Researcher: The site on this Bradyrhizobium protoglobin is mostly helical, and it mixes exposed hydrophobic side chains with charges of both signs. A nanobody has to cover the greasy parts while accommodating those charges.

The target sequence is: MSPDWNAIRLDLLGVDEAMRATLREMRPFFARVLPDILARFYDKVRQYDPSCGIPGEDAMQDAIRMQLQHWNLIGGGEFGLAYISSIARFCELNQRAGVAPQWYIGCRLMFVADQLIRAVETEVQVPDGVTAAQAARDKKAEMVKAIAKANMLDTEYMVAHCLGANREARNDSVTDAGDRFRASITLLMNASSEPERSGRAVA

The starting nanobody is: QVQLVESGGGLVQAGGSLRLSCAASGFSVRIDIIYWYRQAPGKEREWVAAIASLFGLIEYADSVKGRFTISRDNAKNTVYLQMNSLKPEDTAVYYCYVEKGREYWGQGTQVTVSA

Predicted complex (target, then binder):
Amino acid sequence: MSPDWNAIRLDLLGVDEAMRATLREMRPFFARVLPDILARFYDKVRQYDPSCGIPGEDAMQDAIRMQLQHWNLIGGGEFGLAYISSIARFCELNQRAGVAPQWYIGCRLMFVADQLIRAVETEVQVPDGVTAAQAARDKKAEMVKAIAKANMLDTEYMVAHCLGANREARNDSVTDAGDRFRASITLLMNASSEPERSGRAVA
Amino acid sequence: QVQLVESGGGLVQAGGSLRLSCAASGFSVRIDIIYWYRQAPGKEREWVAAIASLFGLIEYADSVKGRFTISRDNAKNTVYLQMNSLKPEDTAVYYCYVEKGREYWGQGTQVTVSA
């Protein structure tokens, strides 16, 4: 019979019940720290690429709200239909807004993961006392591992859905979408320049 | 652009079977999540099943689990709902649904299960 590929994927990454429980415990932490992290991310986007599709404060606040809802689903630890639906909705929002994939997939995930890990370092104190200090260090390690695994899983689902959707759109609309998509991927991989070749391919 | 067309509904006796089809255009059933909903007279629309093929995820409502099977045919860009062991309480208009920036519903297909 068909294997449960979602369950296999979660097992491969070691998303066990202990990690799910850690993510659930981290829900208040996510809710507290992510608003500022995301605001700083979008400030960088506007500063670095003022032509992107997030031109105003209202659109930025909507994007932040959607991502907070998404991280609340991650903090549920389930990674099922609701989580996958949130991935799809997030991809559609950014694609309709004209935001390049290197921003909403690559740069966002790298920045958010880094900033969440830094927040663990500053927010979770290591007390005096051998036993209490060890417990705090163990807890911080668990939190960092949970952030890293959630980020890797989020990246895999985002890439699979967002890039797959663009490939299907390319089959329907010949040159423009394909060229923009390939240029966006090249920019993400290169990080220094746009592709020098931007030819049209007609099927 | 995005269109969903259901077919395969009809009248069947309790314990019987039907296979519904949802023919999709304007998007890919392999990439996007396809849902089946149903609405009985005087009741709110309720979720029945979903297939997220890209991720290998299929889910069913508890009321149909073990009796209904969702599947797809990528070549025809079509999703199917095989309904077995039908009960009178399964009587409803069945809809397929996709969300791509907005909600898209098919016109629905009537399923009637007689006692």

Numbering runs sequentially along each chain, with no antibody scheme. What is the evidence here?

Modeller: Every structure and every effect on binding is a computed prediction, not a measurement.

Researcher: True or false: compared with the starting design, S28H changes binding very little.

Modeller: True, as predicted. The binder's Ser28, in CDR1, rests against the target's Glu168, and histidine does the same. The larger ring finds no new partner, so the starting design remains the current lead.

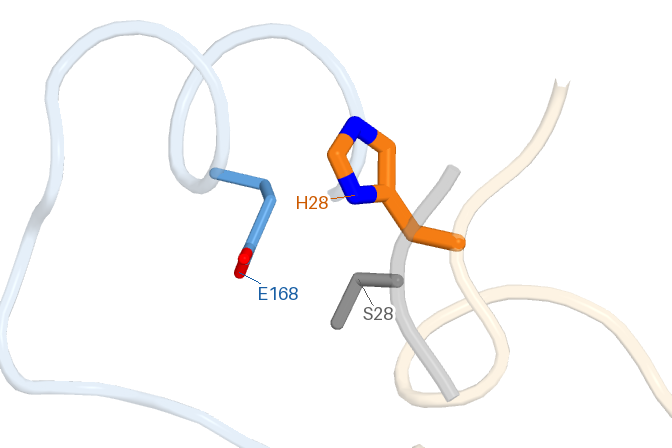
S28H beside the target's Glu168, with the old side chain gray, the new one orange and target residues blue. Only one of the repeated predictions is pictured each time, with dashes for its possible hydrogen bonds; the text follows the consensus of the predictions, so the two can differ.

Researcher: Is the Y35D mutant worth pursuing?

Modeller: Not for binding, which is predicted to be about unchanged. The binder's Tyr35, in CDR1, lies against the target's Leu81 and hydrogen-bonds to its Ser85. The shorter aspartate keeps neither contact, suggesting that both are dispensable here. Tyrosine stays.

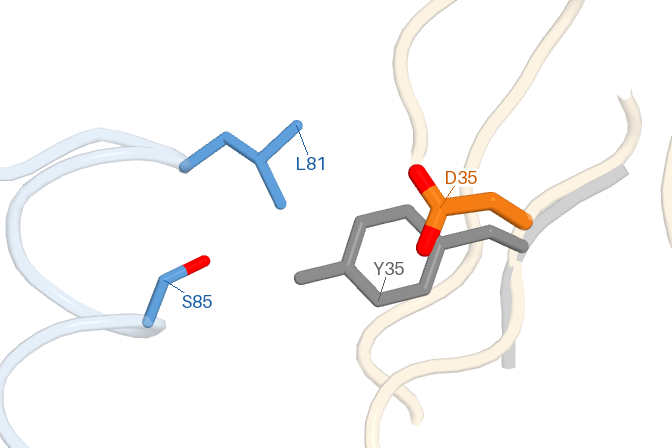
Y35D with the target's Leu81 and Ser85.

Researcher: Is G56R a stronger or weaker binder than the current lead?

Modeller: Weaker, in the prediction. The binder's Gly56, in CDR2, only grazes the target's Pro3 through Asn6. With arginine there is no reliable bound structure to inspect, but the loop may need glycine's small size or backbone flexibility.

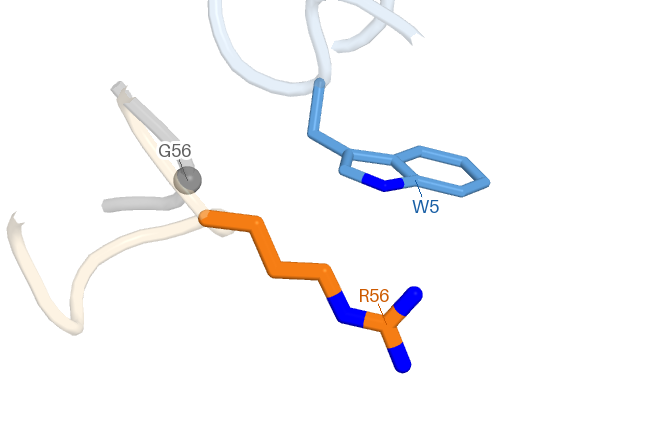
G56R near the target's Trp5.

Researcher: Is L54I worse at binding than the current lead?

Modeller: No, they are predicted to be comparable. The binder's Leu54, in CDR2, touches the target's Ala160 and His161. Isoleucine keeps only Ala160, while the binder's Arg30 settles against the target's Glu168. Either hydrophobic shape seems acceptable, and leucine is retained.

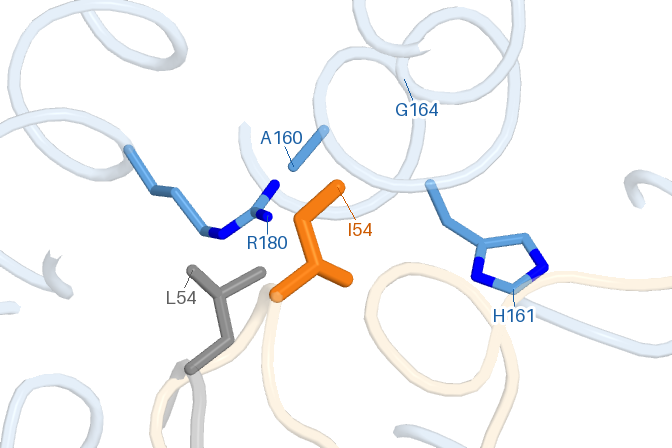
L54I with the target's Ala160, His161 and Gly164.

Researcher: Does E99K favour or disfavour binding?

Modeller: It is predicted to disfavour it. The binder's Glu99, in CDR3, forms a salt bridge with the target's Arg89. The lysine mutant has no dependable pose, though putting a positive charge beside that arginine is a plausible cause.

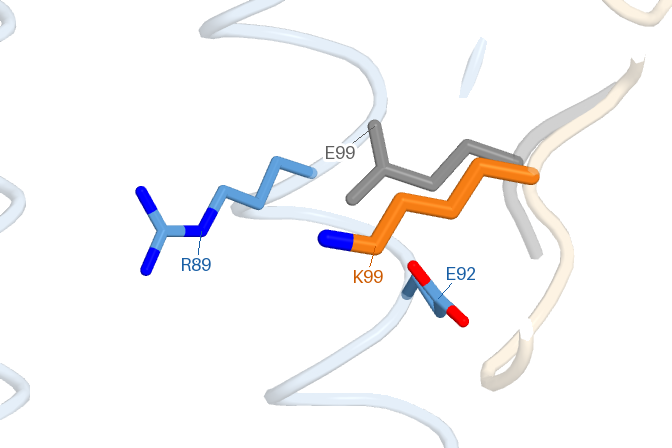
E99K with the target's Arg89 and Glu92.

Researcher: True or false: E59I makes little difference relative to the current lead.

Modeller: False; predicted binding deteriorates. The binder's Glu59, in CDR2, sits against the target's Leu81. Isoleucine might seem a natural partner for leucine, yet the complex becomes uncertain. The contacts don't explain why, although glutamate's reach or polar tip may matter.

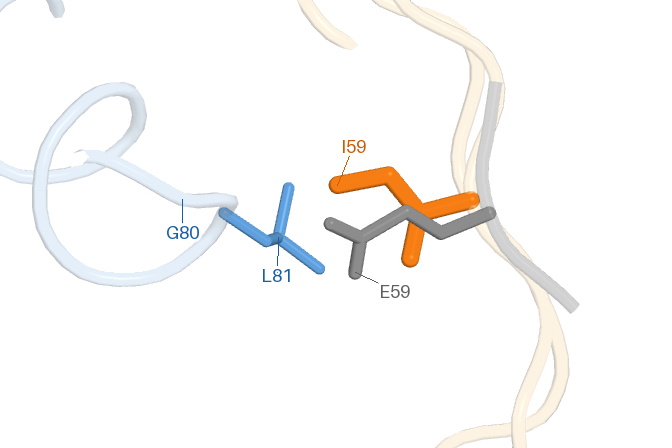
E59I with the target's Gly80 and Leu81.

Researcher: Is D32R worth pursuing?

Modeller: Yes, it is predicted to bind better and becomes the current lead. The binder's Asp32, in CDR1, merely brushes the target's His161. Arginine forms salt bridges with the target's Glu92 and Glu168, and the binder's Ser28 and Gly101 gain backbone hydrogen bonds to Glu168 and Glu92, respectively.

The binder's Arg30 loses its own bridge to Glu168, and its Leu54 leaves His161. Still, exchanging an acid for a long cation that reaches both glutamates probably outweighs those losses.

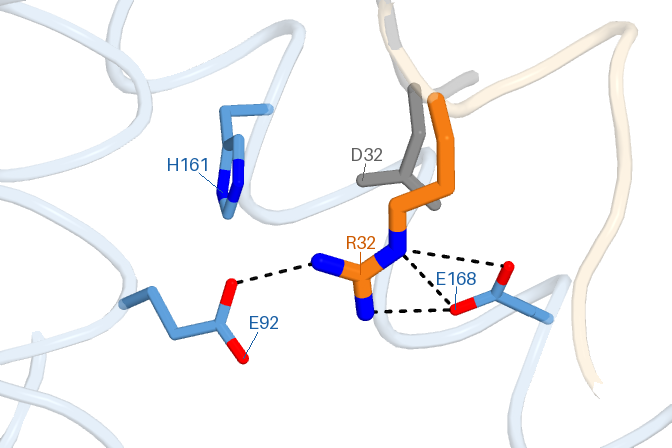
D32R with the target's Glu92, His161 and Glu168.

Researcher: Is G101V stronger or weaker than this lead?

Modeller: Neither; it is modelled as about on par. The binder's Gly101, in CDR3, hydrogen-bonds through its backbone to the target's Glu92. Valine preserves that bond and adds contact with the target's Arg96, to no evident benefit. Glycine stays.

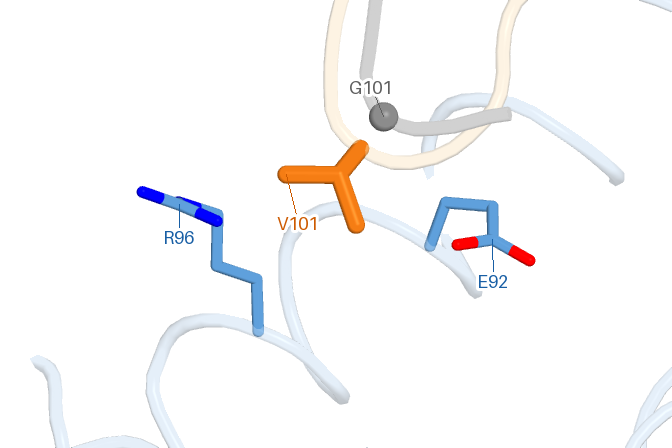
G101V with the target's Glu92 and Arg96.

Researcher: Is I58M worse than the current lead?

Modeller: Yes, it is predicted to be worse. Neither isoleucine nor methionine at this CDR2 position holds a steady contact with the target, but the binder's Phe55 loses touch with the target's His161. The effect may be indirect, through the shape of the loop.

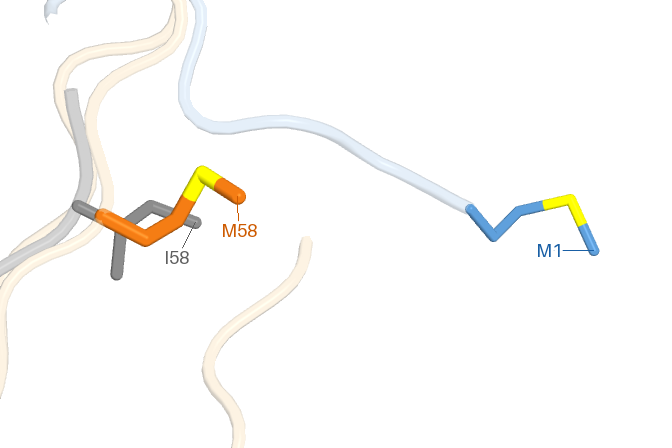
I58M with the target's Met1.

Researcher: Comment on whether L57A helps or hinders binding.

Modeller: It hinders it, according to the prediction. The binder's Leu57, in CDR2, covers the target's Asn6, Gly80, Leu81 and Ile84, whereas alanine reaches only Asn6 and Leu81. The binder's Tyr35 and Trp47 also lose Leu81, and its Phe55 loses a backbone hydrogen bond to the target's Arg9.

New contacts from the binder's Ile33 and Ala52 evidently don't compensate. This hydrophobic patch seems to need leucine's bulk.

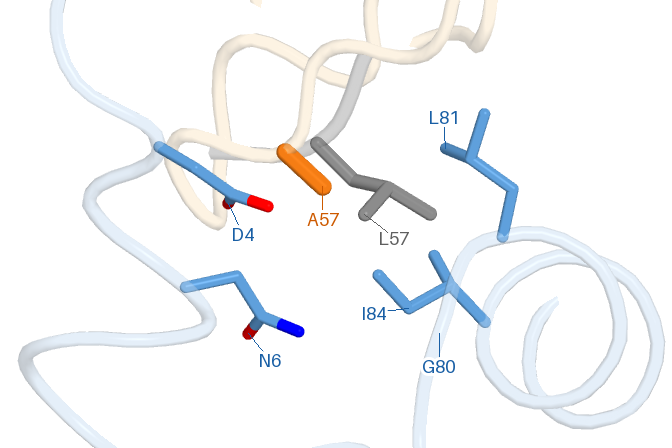
L57A with the target's Asn6, Gly80, Leu81 and Ile84.

Researcher: True or false: E99M leaves binding much as it is in the current lead.

Modeller: False; predicted binding improves, and this mutant becomes the lead. The binder's Glu99 gives up its salt bridge to the target's Arg89, and methionine lies against the target's Glu92 and Leu93. The gain comes even though the binder's Arg102 now approaches the like-charged Arg96 of the target.

With charges of both signs and a leucine nearby, a flexible, neutral side chain may fit better than either glutamate or lysine.

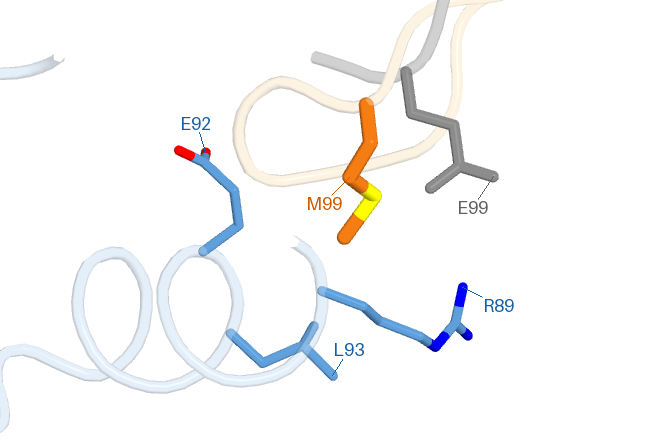
E99M with the target's Arg89, Glu92 and Leu93.

Researcher: Is I31H worth pursuing?

Modeller: No, it is expected to bind worse. The binder's Ile31, in CDR1, rests on the target's Gly164 and Glu168. Histidine keeps both and adds the target's Arg167, while the binder's Ser28 presses closer to Glu168. Extra contact is no help here; perhaps an aliphatic group suits the helix surface at Gly164 better than a polar ring.

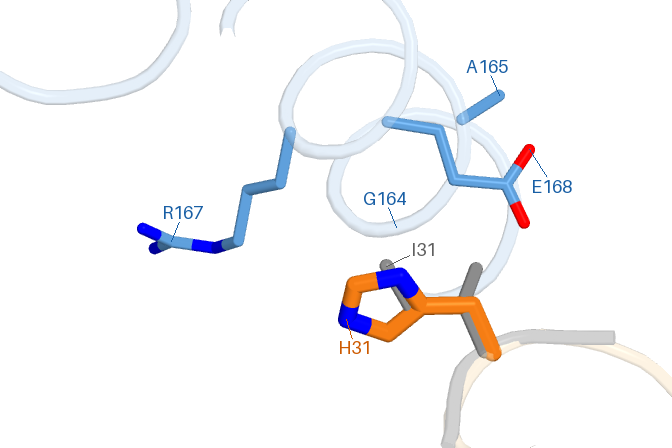
I31H with the target's Gly164, Arg167 and Glu168.

Researcher: In the current lead, does S28H give a stronger or weaker binder?

Modeller: Neither, with the two predicted to be about level. The binder's Ser28 now has a backbone hydrogen bond to the target's Glu168. Histidine keeps it and leans on the same glutamate. A backbone bond can survive a side-chain change, which may explain the tolerance. Serine stays.

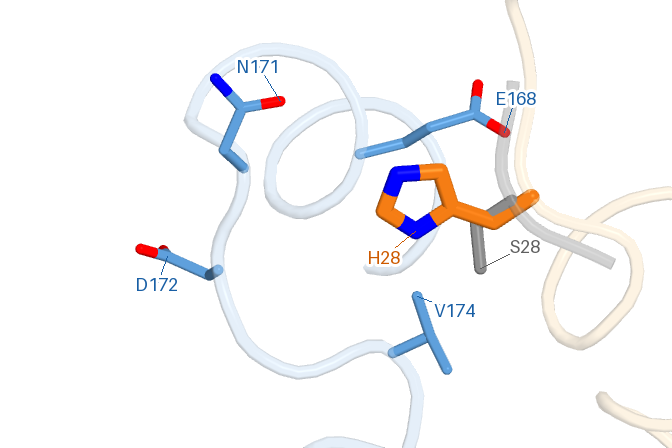
S28H with the target's Glu168, Asn171 and Asp172.

Researcher: Is F55A worse at binding than the current lead?

Modeller: No, it is predicted to be far better, and it takes over as the lead. The binder's Phe55, in CDR2, contacts the target's Ile84, Tyr157 and His161, with a backbone hydrogen bond to Arg9. Alanine keeps Ile84 and Tyr157 and instead bonds backbone to backbone with the target's Asn6.

The binder's Leu54 gains the target's Tyr157 and Ala160, and its Ser28 gains contact with Glu168 as its Ile31 loses it. Removing the ring probably lets the loop seat more snugly.

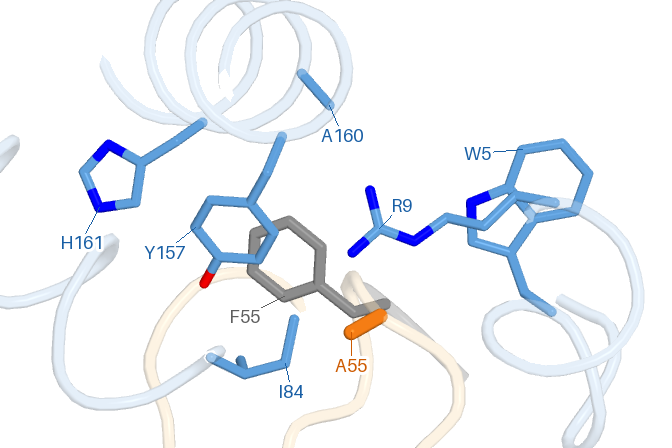
F55A with the target's Arg9, Ile84, Tyr157 and His161.

Researcher: Does G56I favour or disfavour binding?

Modeller: It strongly disfavours predicted binding. The binder's Gly56 skims the target's Ser2 through Asn6. Isoleucine reaches the target's Trp5, and a few contacts appear elsewhere, but the binder's Ala55 loses its backbone bond to Asn6 and its Met99 loses contact with the target's Arg89. As with arginine, a large side chain here seems to disturb the fit.

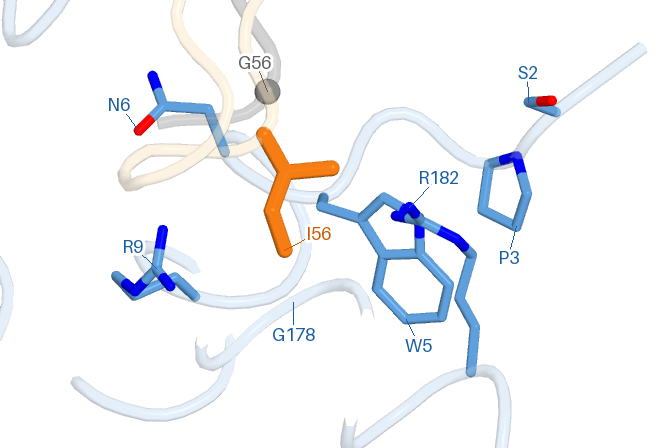
G56I with the target's Pro3, Trp5, Asn6 and Arg9.

Researcher: True or false: K100Y changes binding very little against the current lead.

Modeller: False; modelled binding deteriorates sharply. The binder's Lys100, in CDR3, only just reaches the target's Glu92 and Glu168, and tyrosine grazes Glu92 alone. Yet the binder's Arg32 loses its salt bridge to Glu168, its Ser28 loses the backbone bond there, and its Leu54 leaves the target's Tyr157.

Gains at the binder's Ile31, Ala55 and Leu57 don't offset this. Lysine may supply useful charge near the glutamates, or tyrosine may crowd its neighbours.

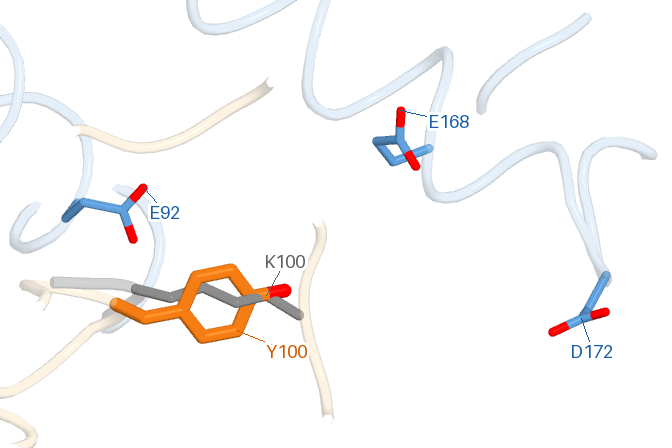
K100Y with the target's Glu92, Glu168 and Asp172.

Researcher: Is R32S worth pursuing?

Modeller: No, it is predicted to bind far worse. The binder's Arg32 bridges the target's Glu92 and Glu168, and with serine no credible pose emerges. Like the original aspartate, serine lacks both the reach and the positive charge, which suggests that this pairing anchors the interface.

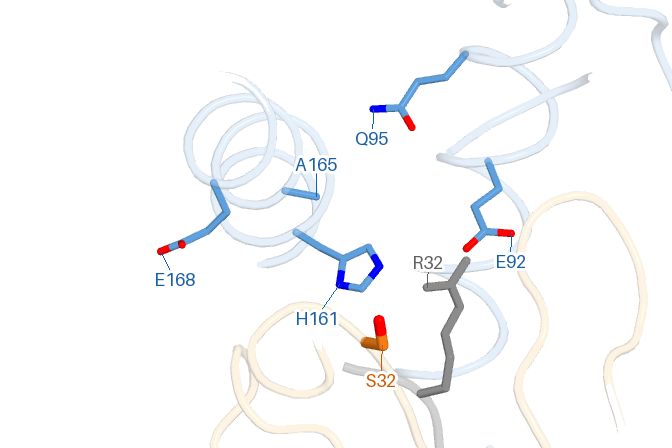
R32S with the target's Glu92, His161 and Glu168.

Researcher: Which design is best overall?

Modeller: The one carrying D32R, E99M and F55A. It is predicted to bind far better than the start, with a confidently modelled interface.

Its sequence is: QVQLVESGGGLVQAGGSLRLSCAASGFSVRIRIIYWYRQAPGKEREWVAAIASLAGLIEYADSVKGRFTISRDNAKNTVYLQMNSLKPEDTAVYYCYVMKGREYWGQGTQVTVSA

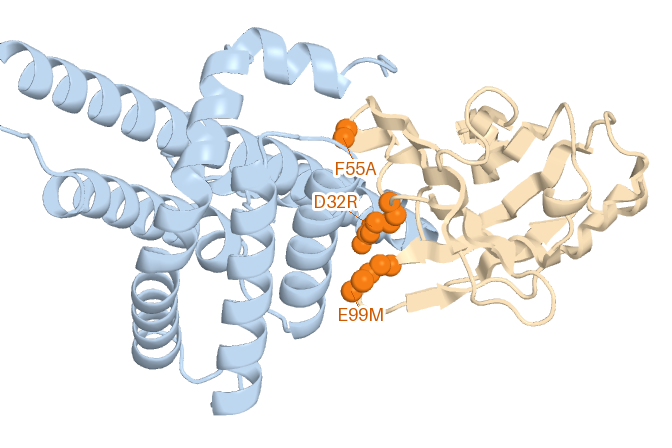
The final complex, with the target pale blue, the binder pale orange and the side chains that differ from the start as orange spheres.

Researcher: What does this target want from a binder?

Modeller: The predictions favour a long cation at binder position 32 to bridge the target's Glu92 and Glu168, with Lys100 retained nearby. They favour neutral methionine at 99 against the target's Arg89, Glu92 and Leu93, leucine at 57 over its Leu81 and Ile84, and isoleucine at 31 on its Gly164.

In CDR2, they favour small residues, Ala55 and Gly56, beside an aliphatic side chain at 54, with Ile58 and Glu59 preserved. Binder positions 28, 35 and 101 tolerate the replacements tried. The features to avoid are bulk at 55 or 56, a short side chain at 32 or 57, a positive charge at 99, and histidine at 31 or tyrosine at 100.